The target is uS15, a protein of the small ribosomal subunit, here from Escherichia coli. Its binding site is a mostly helical surface, joined by the amino-terminal loop, where charged side chains lie beside hydrophobic ones. The binder is an antibody Fv.

Target sequence: MSLSTEATAKIVSEFGRDANDTGSTEVQVALLTAQINHLQGHFAEHKKDHHSRRGLLRMVSQRRKLLDYLKRKDVARYTQLIERLGLRR

Starting design: VH: QVQLVQSGAEVKKPGASVKVSCKAFGYTFTFHTIHWVRQAPGQGLEWVGWIIAKNGVTNYAQKFQGRVTMTRDTSISTAYMELSRLRSDDTAVYYCARESVVTLAFDIWGQGTMVTVSS VL: DIQMTQSPSSVSASVGDRVTIACRASESISDYLNWYQQRPGKAPQLLIYAASNLQSGVPSRFSGSGSGTDFTLTINSLQPEDFATYYCQQTLRSPWTFGGGTKLEIK

Folding the sequences together gives this model.
Amino acid sequence: MSLSTEATAKIVSEFGRDANDTGSTEVQVALLTAQINHLQGHFAEHKKDHHSRRGLLRMVSQRRKLLDYLKRKDVARYTQLIERLGLRR
Amino acid sequence: QVQLVQSGAEVKKPGASVKVSCKAFGYTFTFHTIHWVRQAPGQGLEWVGWIIAKNGVTNYAQKFQGRVTMTRDTSISTAYMELSRLRSDDTAVYYCARESVVTLAFDIWGQGTMVTVSS
Amino acid sequence: DIQMTQSPSSVSASVGDRVTIACRASESISDYLNWYQQRPGKAPQLLIYAASNLQSGVPSRFSGSGSGTDFTLTINSLQPEDFATYYCQQTLRSPWTFGGGTKLEIK
Repeated sequence: MSLSTEATAKIVSEFGRDANDTGSTEVQVALLTAQINHLQGHFAEHKKDHHSRRGLLRMVSQRRKLLDYLKRKDVARYTQLIERLGLRR
Repeated sequence: QVQLVQSGAEVKKPGASVKVSCKAFGYTFTFHTIHWVRQAPGQGLEWVGWIIAKNGVTNYAQKFQGRVTMTRDTSISTAYMELSRLRSDDTAVYYCARESVVTLAFDIWGQGTMVTVSS
Repeated sequence: DIQMTQSPSSVSASVGDRVTIACRASESISDYLNWYQQRPGKAPQLLIYAASNLQSGVPSRFSGSGSGTDFTLTINSLQPEDFATYYCQQTLRSPWTFGGGTKLEIK
């Protein structure tokens, strides 16, 4: 289930930087985080929907890969991003 | 603690303007969108618009286009809503609310600002 | 604009009752639906986001369900503090319209 056009545009506006290759990482992580949050309630209600569950797991894995990449490239940006999205422990 | 604190009640004559402030505490102001919602006495909630704190981009309900201006000052973590050419049916409590970027819901609300427009 | 219709406009119930409040959208909004509680004289507070997700700190007696056009908020075992007005809100597309509200009164 994809995010709405308006939600996507706002996330791009809020997390977007310039056209540099590192700027798009924050946007991708933010988009994935919003999508993951929307699907978590679905799991609680529909535990037997294995198709949607596999989609959620792919998104969680992709977000981890992007976060790991960002952490290797720029720890300060990584730290700000996880705080901003509420992913800190 | 995370909170939004709004300016005090206003009494205005028809035709005047009002500017309500909304100051953010306890979180990074530029990470979120601020919405404005109003509630006439005894009535439901009505969405006025939003402003992206980071860059000042706005979106207003058609009903308020041309009369509302939303701004912010990131140096003092404050959002503003100005409503011009006031009429008696603009009498309402005006709320600011923070949108959670990941839930698309208003997770923190200001206490509200009563604006009374009386002839 | 997407119109949100709540029913009933008011309901009277006793402590311990199960209460269900309905919200209907004029077109499909997928799960872009929030529920808020507003106690008299106070600002609204978020209860449910994305149709069925319970906001942190909200008691588990509250639950939401639905997708598309028809949504419900359920309060199991009503408590005295649940005396309030409840609003649904769509967030698919601006303007982010609210339902008309449901006032819950305790008998």

Nothing here was measured: the structures and all effects on binding are a model's predictions. Heavy- and light-chain residues carry the prefixes H: and L:, target residues carry none, and numbering is sequential along each chain.

In the starting complex, the heavy chain gathers around K10 and E14, while the light chain meets E6, H38 and the amino terminus. Each design adds one mutation to the incumbent, the best design so far, and is compared with it.

L:S94D, in CDR-L3, is predicted to impair binding. The serine hydrogen-bonds to E6 through both backbone and side chain, whereas the aspartate variant cannot be placed reliably on the target. Putting a carboxylate beside E6 probably trades a hydrogen-bond donor for charge repulsion. Serine stays.

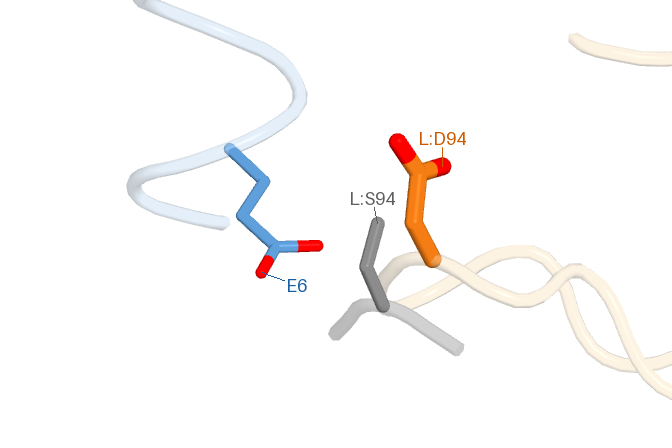
L:S94D beside E6, with the old side chain in gray, the new one in orange and the target in blue. Dashes in these pictures mark polar contacts in a single prediction; the text follows the consensus of the predictions, so the two can differ.

H:V102I, in CDR-H3, leaves predicted binding about the same. Valine rests against target T33 and N37, and the larger isoleucine also reaches A34 and L85. There seems to be room for another methyl group but little reward for it, so the incumbent stands.

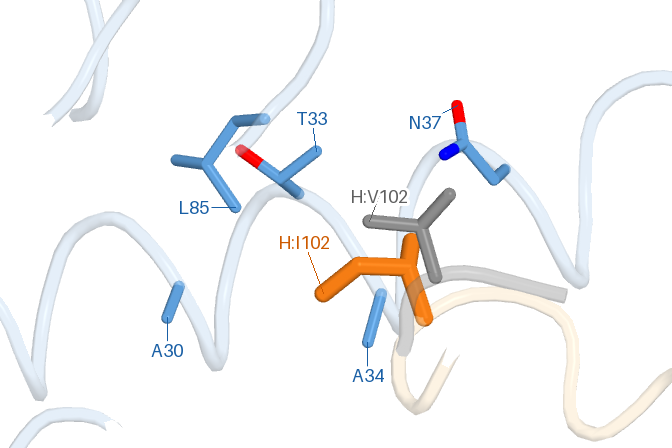
H:V102I among target residues A30, T33, A34, N37 and L85.

With H:N55R, in CDR-H2, the complex is expected to be about as stable as before. Asparagine hydrogen-bonds to S13. Arginine does too, while also bonding to the backbone of S13 and G16 and lying against S13 and D18. Its neighbor H:K54, however, loses a bond to the E14 backbone, which may offset the gains. The mutation is not kept.

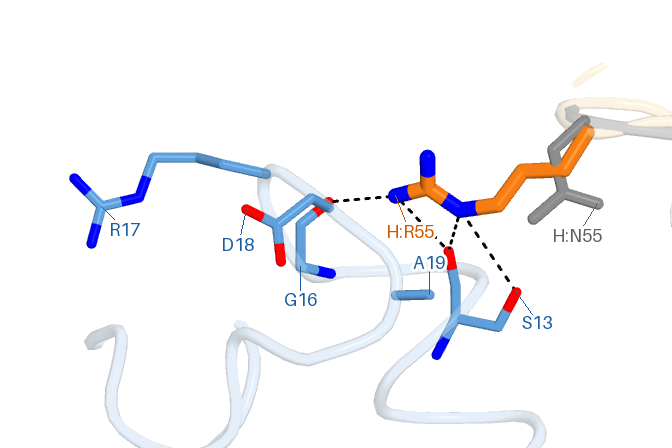
H:N55R near S13, G16 and D18.

H:E99Q, in CDR-H3, is predicted to destabilize the complex severely. Glutamate forms a salt bridge with K10, and with glutamine the model finds no dependable binding arrangement. Because the two side chains are nearly the same size, the negative charge is probably what matters. Glutamate remains.

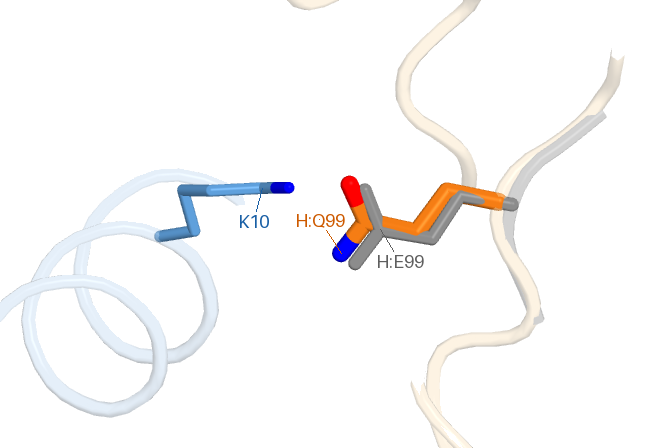
H:E99Q beside K10, with the variant laid onto the earlier design's pose.

H:S100Y, next along the loop, is predicted to improve binding. Serine has no lasting contact with the target. Tyrosine lies against L85 and hydrogen-bonds to the backbone of R84, L85 and G86, apparently spanning a gap to the end of a helix, where backbone groups often lack partners. Elsewhere, H:V101 gains contact with K10, and the like charges of H:K54 and R84 are no longer close. This design becomes the incumbent.

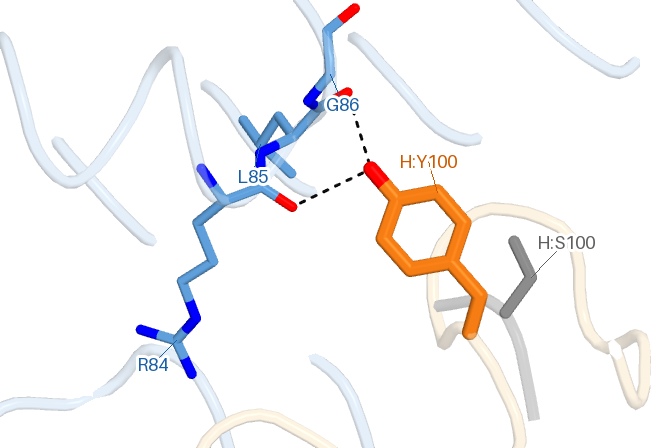
H:S100Y with R84, L85 and G86.

In CDR-H1, H:F31L is predicted to destabilize the complex. Phenylalanine leans on Q80 and R84, while the leucine variant's placement is uncertain. Hydrophobicity alone seems insufficient, perhaps because a flat ring covers these long side chains better than a branched group can. Phenylalanine is retained.

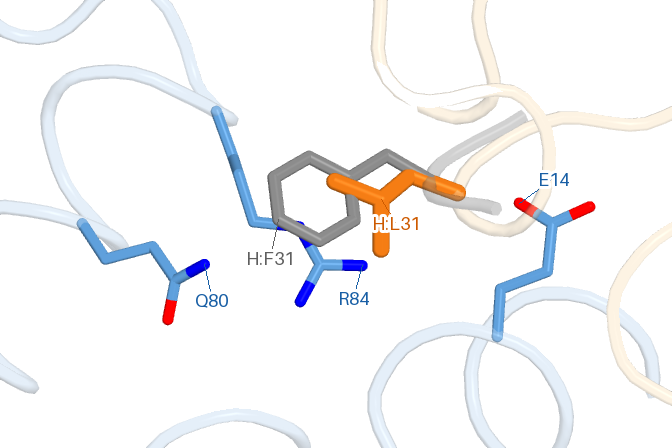
H:F31L near E14, Q80 and R84.

H:T33D, in the same loop, is predicted to impair binding greatly. Threonine touches K10 and hydrogen-bonds to E14, and no trustworthy complex emerges with aspartate. Although an acid might attract K10, it would also face the carboxylate of E14 with no hydroxyl to offer, a likely source of the penalty. The mutation is dropped.

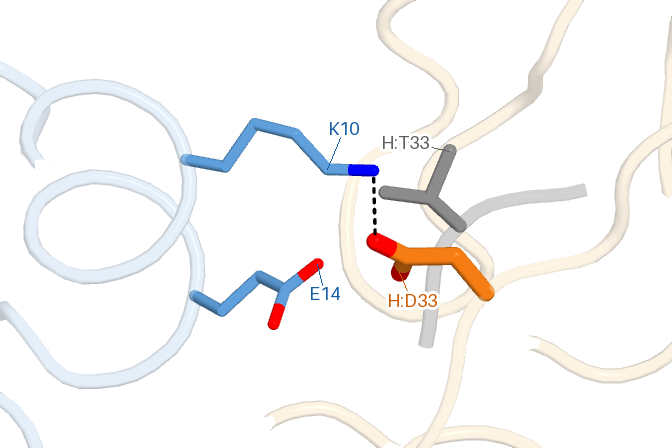
H:T33D with K10 and E14.

L:W96Y, in CDR-L3, makes little difference to predicted stability. Tryptophan hydrogen-bonds to E6, while tyrosine sits against E6 and bonds to both it and K10. Around it, H:N59 replaces H:W50 as a partner of E6, H:Y100 loses its bond to G86, and H:V101 loses contact with F15. The exchanges appear to balance, and tryptophan stays.

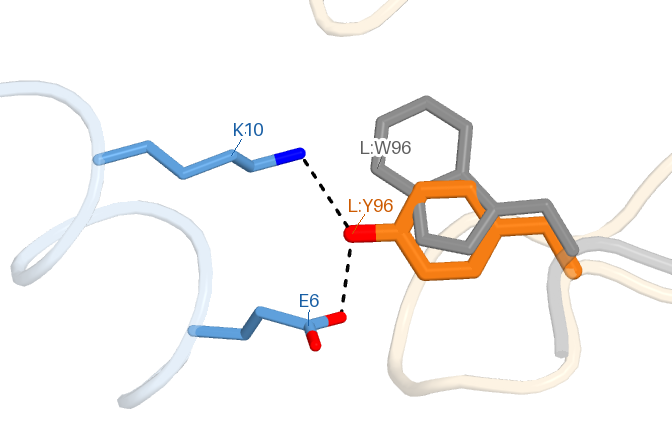
L:W96Y with E6 and K10.

L:D31N, in CDR-L1, is predicted to stabilize the complex. Aspartate touches and hydrogen-bonds to H38, whereas asparagine bonds to that residue's backbone. A neutral amide can donate as well as accept hydrogen bonds and costs less to remove from water, which may suit this spot, though the contacts alone do not settle the cause. The mutation is carried forward.

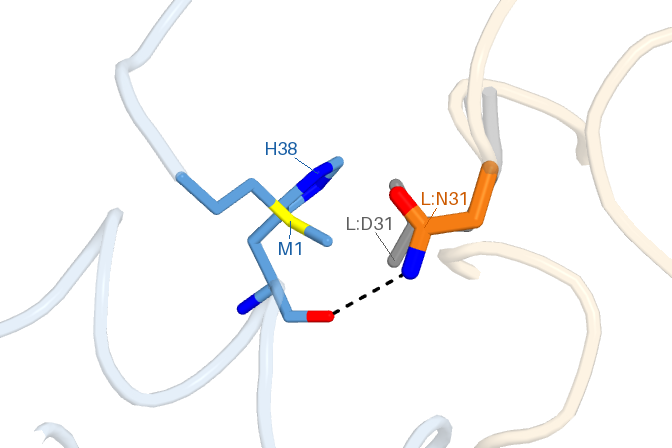
L:D31N near M1 and H38.

Back in CDR-H3, H:Y100F is predicted to be roughly neutral for binding. Phenylalanine keeps the contact with L85 but gives up the backbone bonds to R84, L85 and G86. This suggests that tyrosine's advantage over serine comes mainly from its ring, with little owed to the hydroxyl. The incumbent keeps tyrosine.

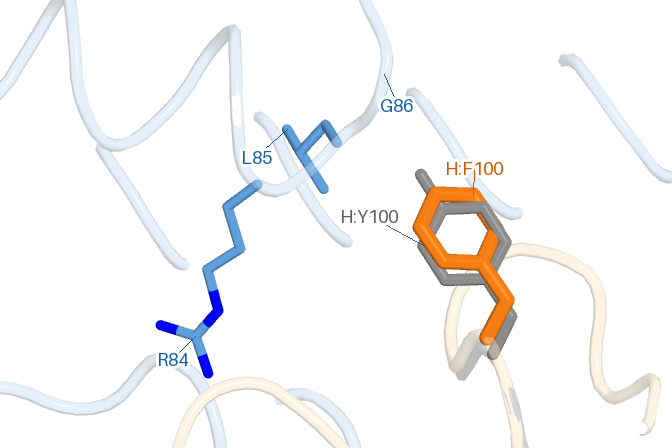
H:Y100F with R84, L85 and G86.

L:S52T, in CDR-L2, has no appreciable effect on computed binding. Serine's hydrogen bond to the G41 backbone gives way to threonine's packing against the same residue. Either small side chain seems adequate, and serine remains.

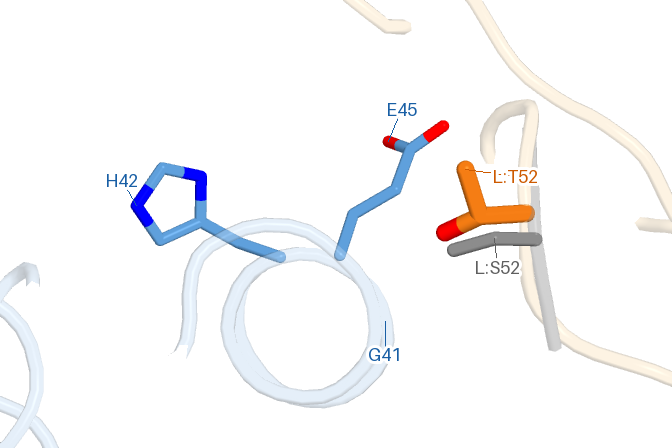
L:S52T near G41, H42 and E45.

H:T58I, in CDR-H2, is predicted to leave stability essentially unchanged. Neither residue makes persistent contact with the target, which probably explains why the change in polarity matters so little. The incumbent stands.

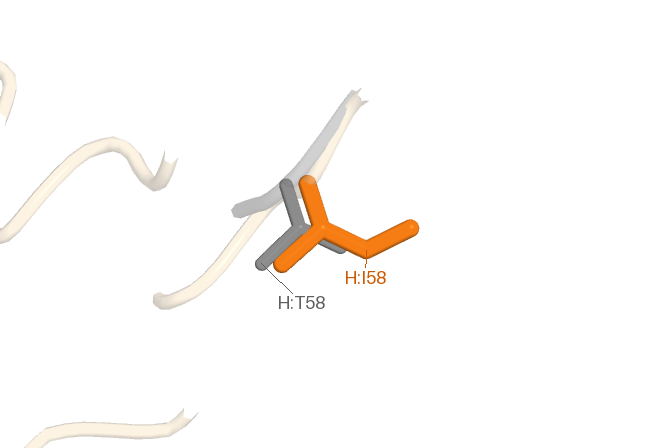
H:T58I, with no target residue close enough to be drawn.

H:V101T, in CDR-H3, is predicted to improve binding. Valine sits against K10, I11, E14 and F15. Threonine, similar in shape but with a hydroxyl in place of one methyl, hydrogen-bonds to E14 and nestles against F15, R84 and L85. It plausibly fits better because it serves both the polar and the nonpolar parts of this surface.

Its surroundings shift too. H:F31 gains contact with E83, and H:T33 switches its hydrogen bond from E14 to K10. H:W50 loses its bond to E6, and H:K54 stops resting on E14 and again approaches the like-charged R84. This design becomes the incumbent.

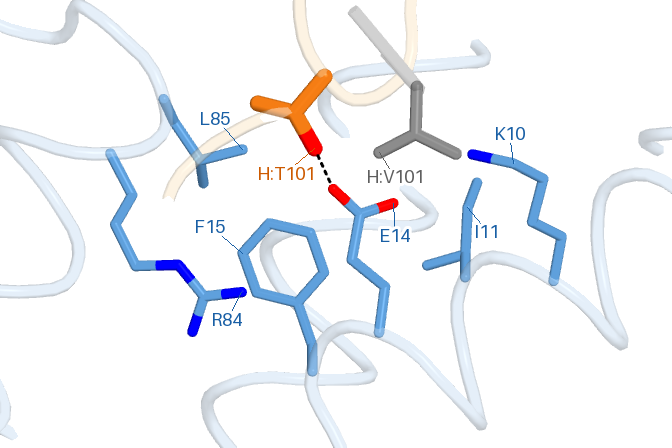
H:V101T among K10, I11, E14, F15, R84 and L85.

H:V57A, in CDR-H2, is predicted to impair binding. Valine only grazes S13, and alanine has no consistent contact. H:T33 turns back from K10 to E14 and H:W50 regains its bond to E6, while H:F31 loses touch with E83 and H:I52 with E14. Valine may help support the loop, but these mixed changes give no clear explanation. Valine is kept.

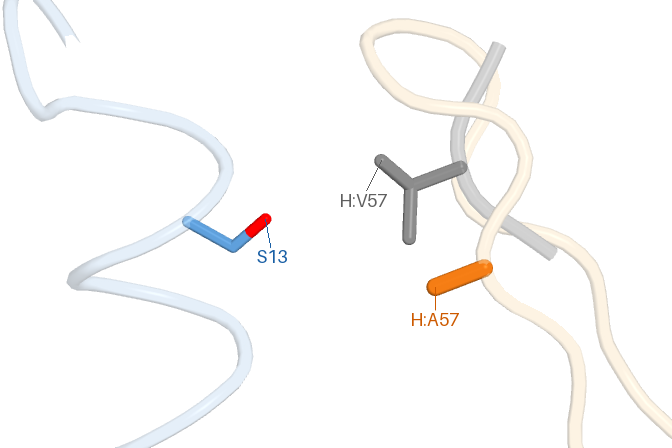
H:V57A near S13.

In CDR-H3, H:E99K is predicted to destabilize the complex sharply. A positive side chain replaces the salt-bridge partner of K10, and the model cannot settle on a bound position. Repulsion may contribute, but since neutral glutamine also fares very poorly, loss of the acid is the likely common cause. The mutation is discarded.

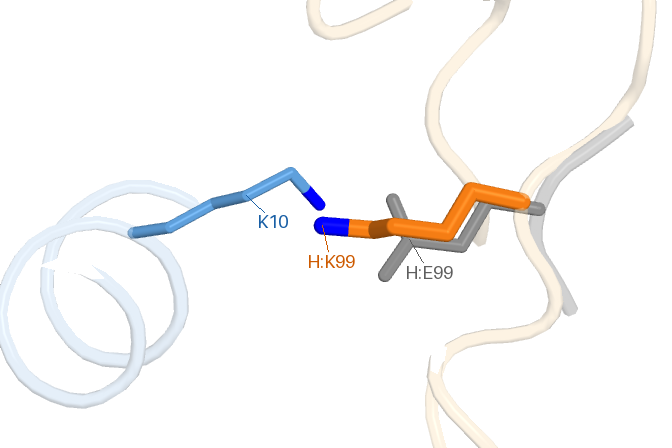
H:E99K beside K10, with the variant laid onto the earlier design's pose.

The best design overall combines H:S100Y, L:D31N and H:V101T. It is predicted to bind far better than the starting design, and its interface is modelled with confidence.

Final design: VH: QVQLVQSGAEVKKPGASVKVSCKAFGYTFTFHTIHWVRQAPGQGLEWVGWIIAKNGVTNYAQKFQGRVTMTRDTSISTAYMELSRLRSDDTAVYYCAREYTVTLAFDIWGQGTMVTVSS VL: DIQMTQSPSSVSASVGDRVTIACRASESISNYLNWYQQRPGKAPQLLIYAASNLQSGVPSRFSGSGSGTDFTLTINSLQPEDFATYYCQQTLRSPWTFGGGTKLEIK

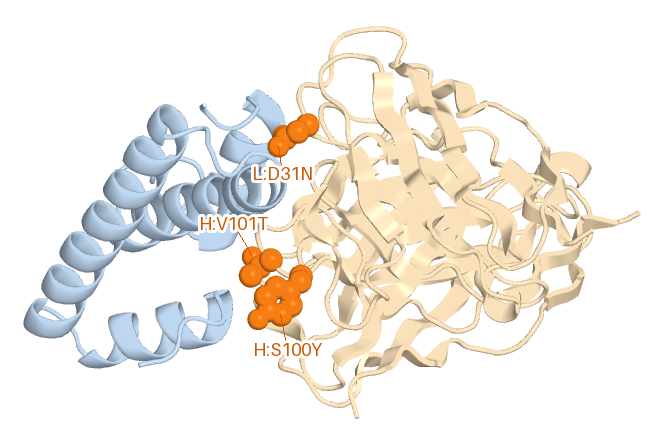
The whole final complex, with the target in pale blue, the binder in pale orange and the side chains that differ from the start as orange spheres.

Against this target, the predictions favor an acid at H:99 to pair with K10, and neutral hydrogen-bond donors facing the glutamates: threonine at H:101 for E14, and serine at L:94 with tryptophan or tyrosine at L:96 for E6. They prefer an amide to an acid at L:31, opposite H38. They also favor phenylalanine at H:31 against R84 and an aromatic ring at H:100, although that ring's contact with L85 is not among the steady contacts of the final model. The substitutions tried at H:55, H:58, H:102 and L:52 bring no clear gain, even where they add contacts. The predictions argue most strongly against neutralizing or reversing the charge at H:99 and against placing an acid at H:33 beside E14. They also disfavor an acid at L:94 and smaller side chains at H:31 and H:57.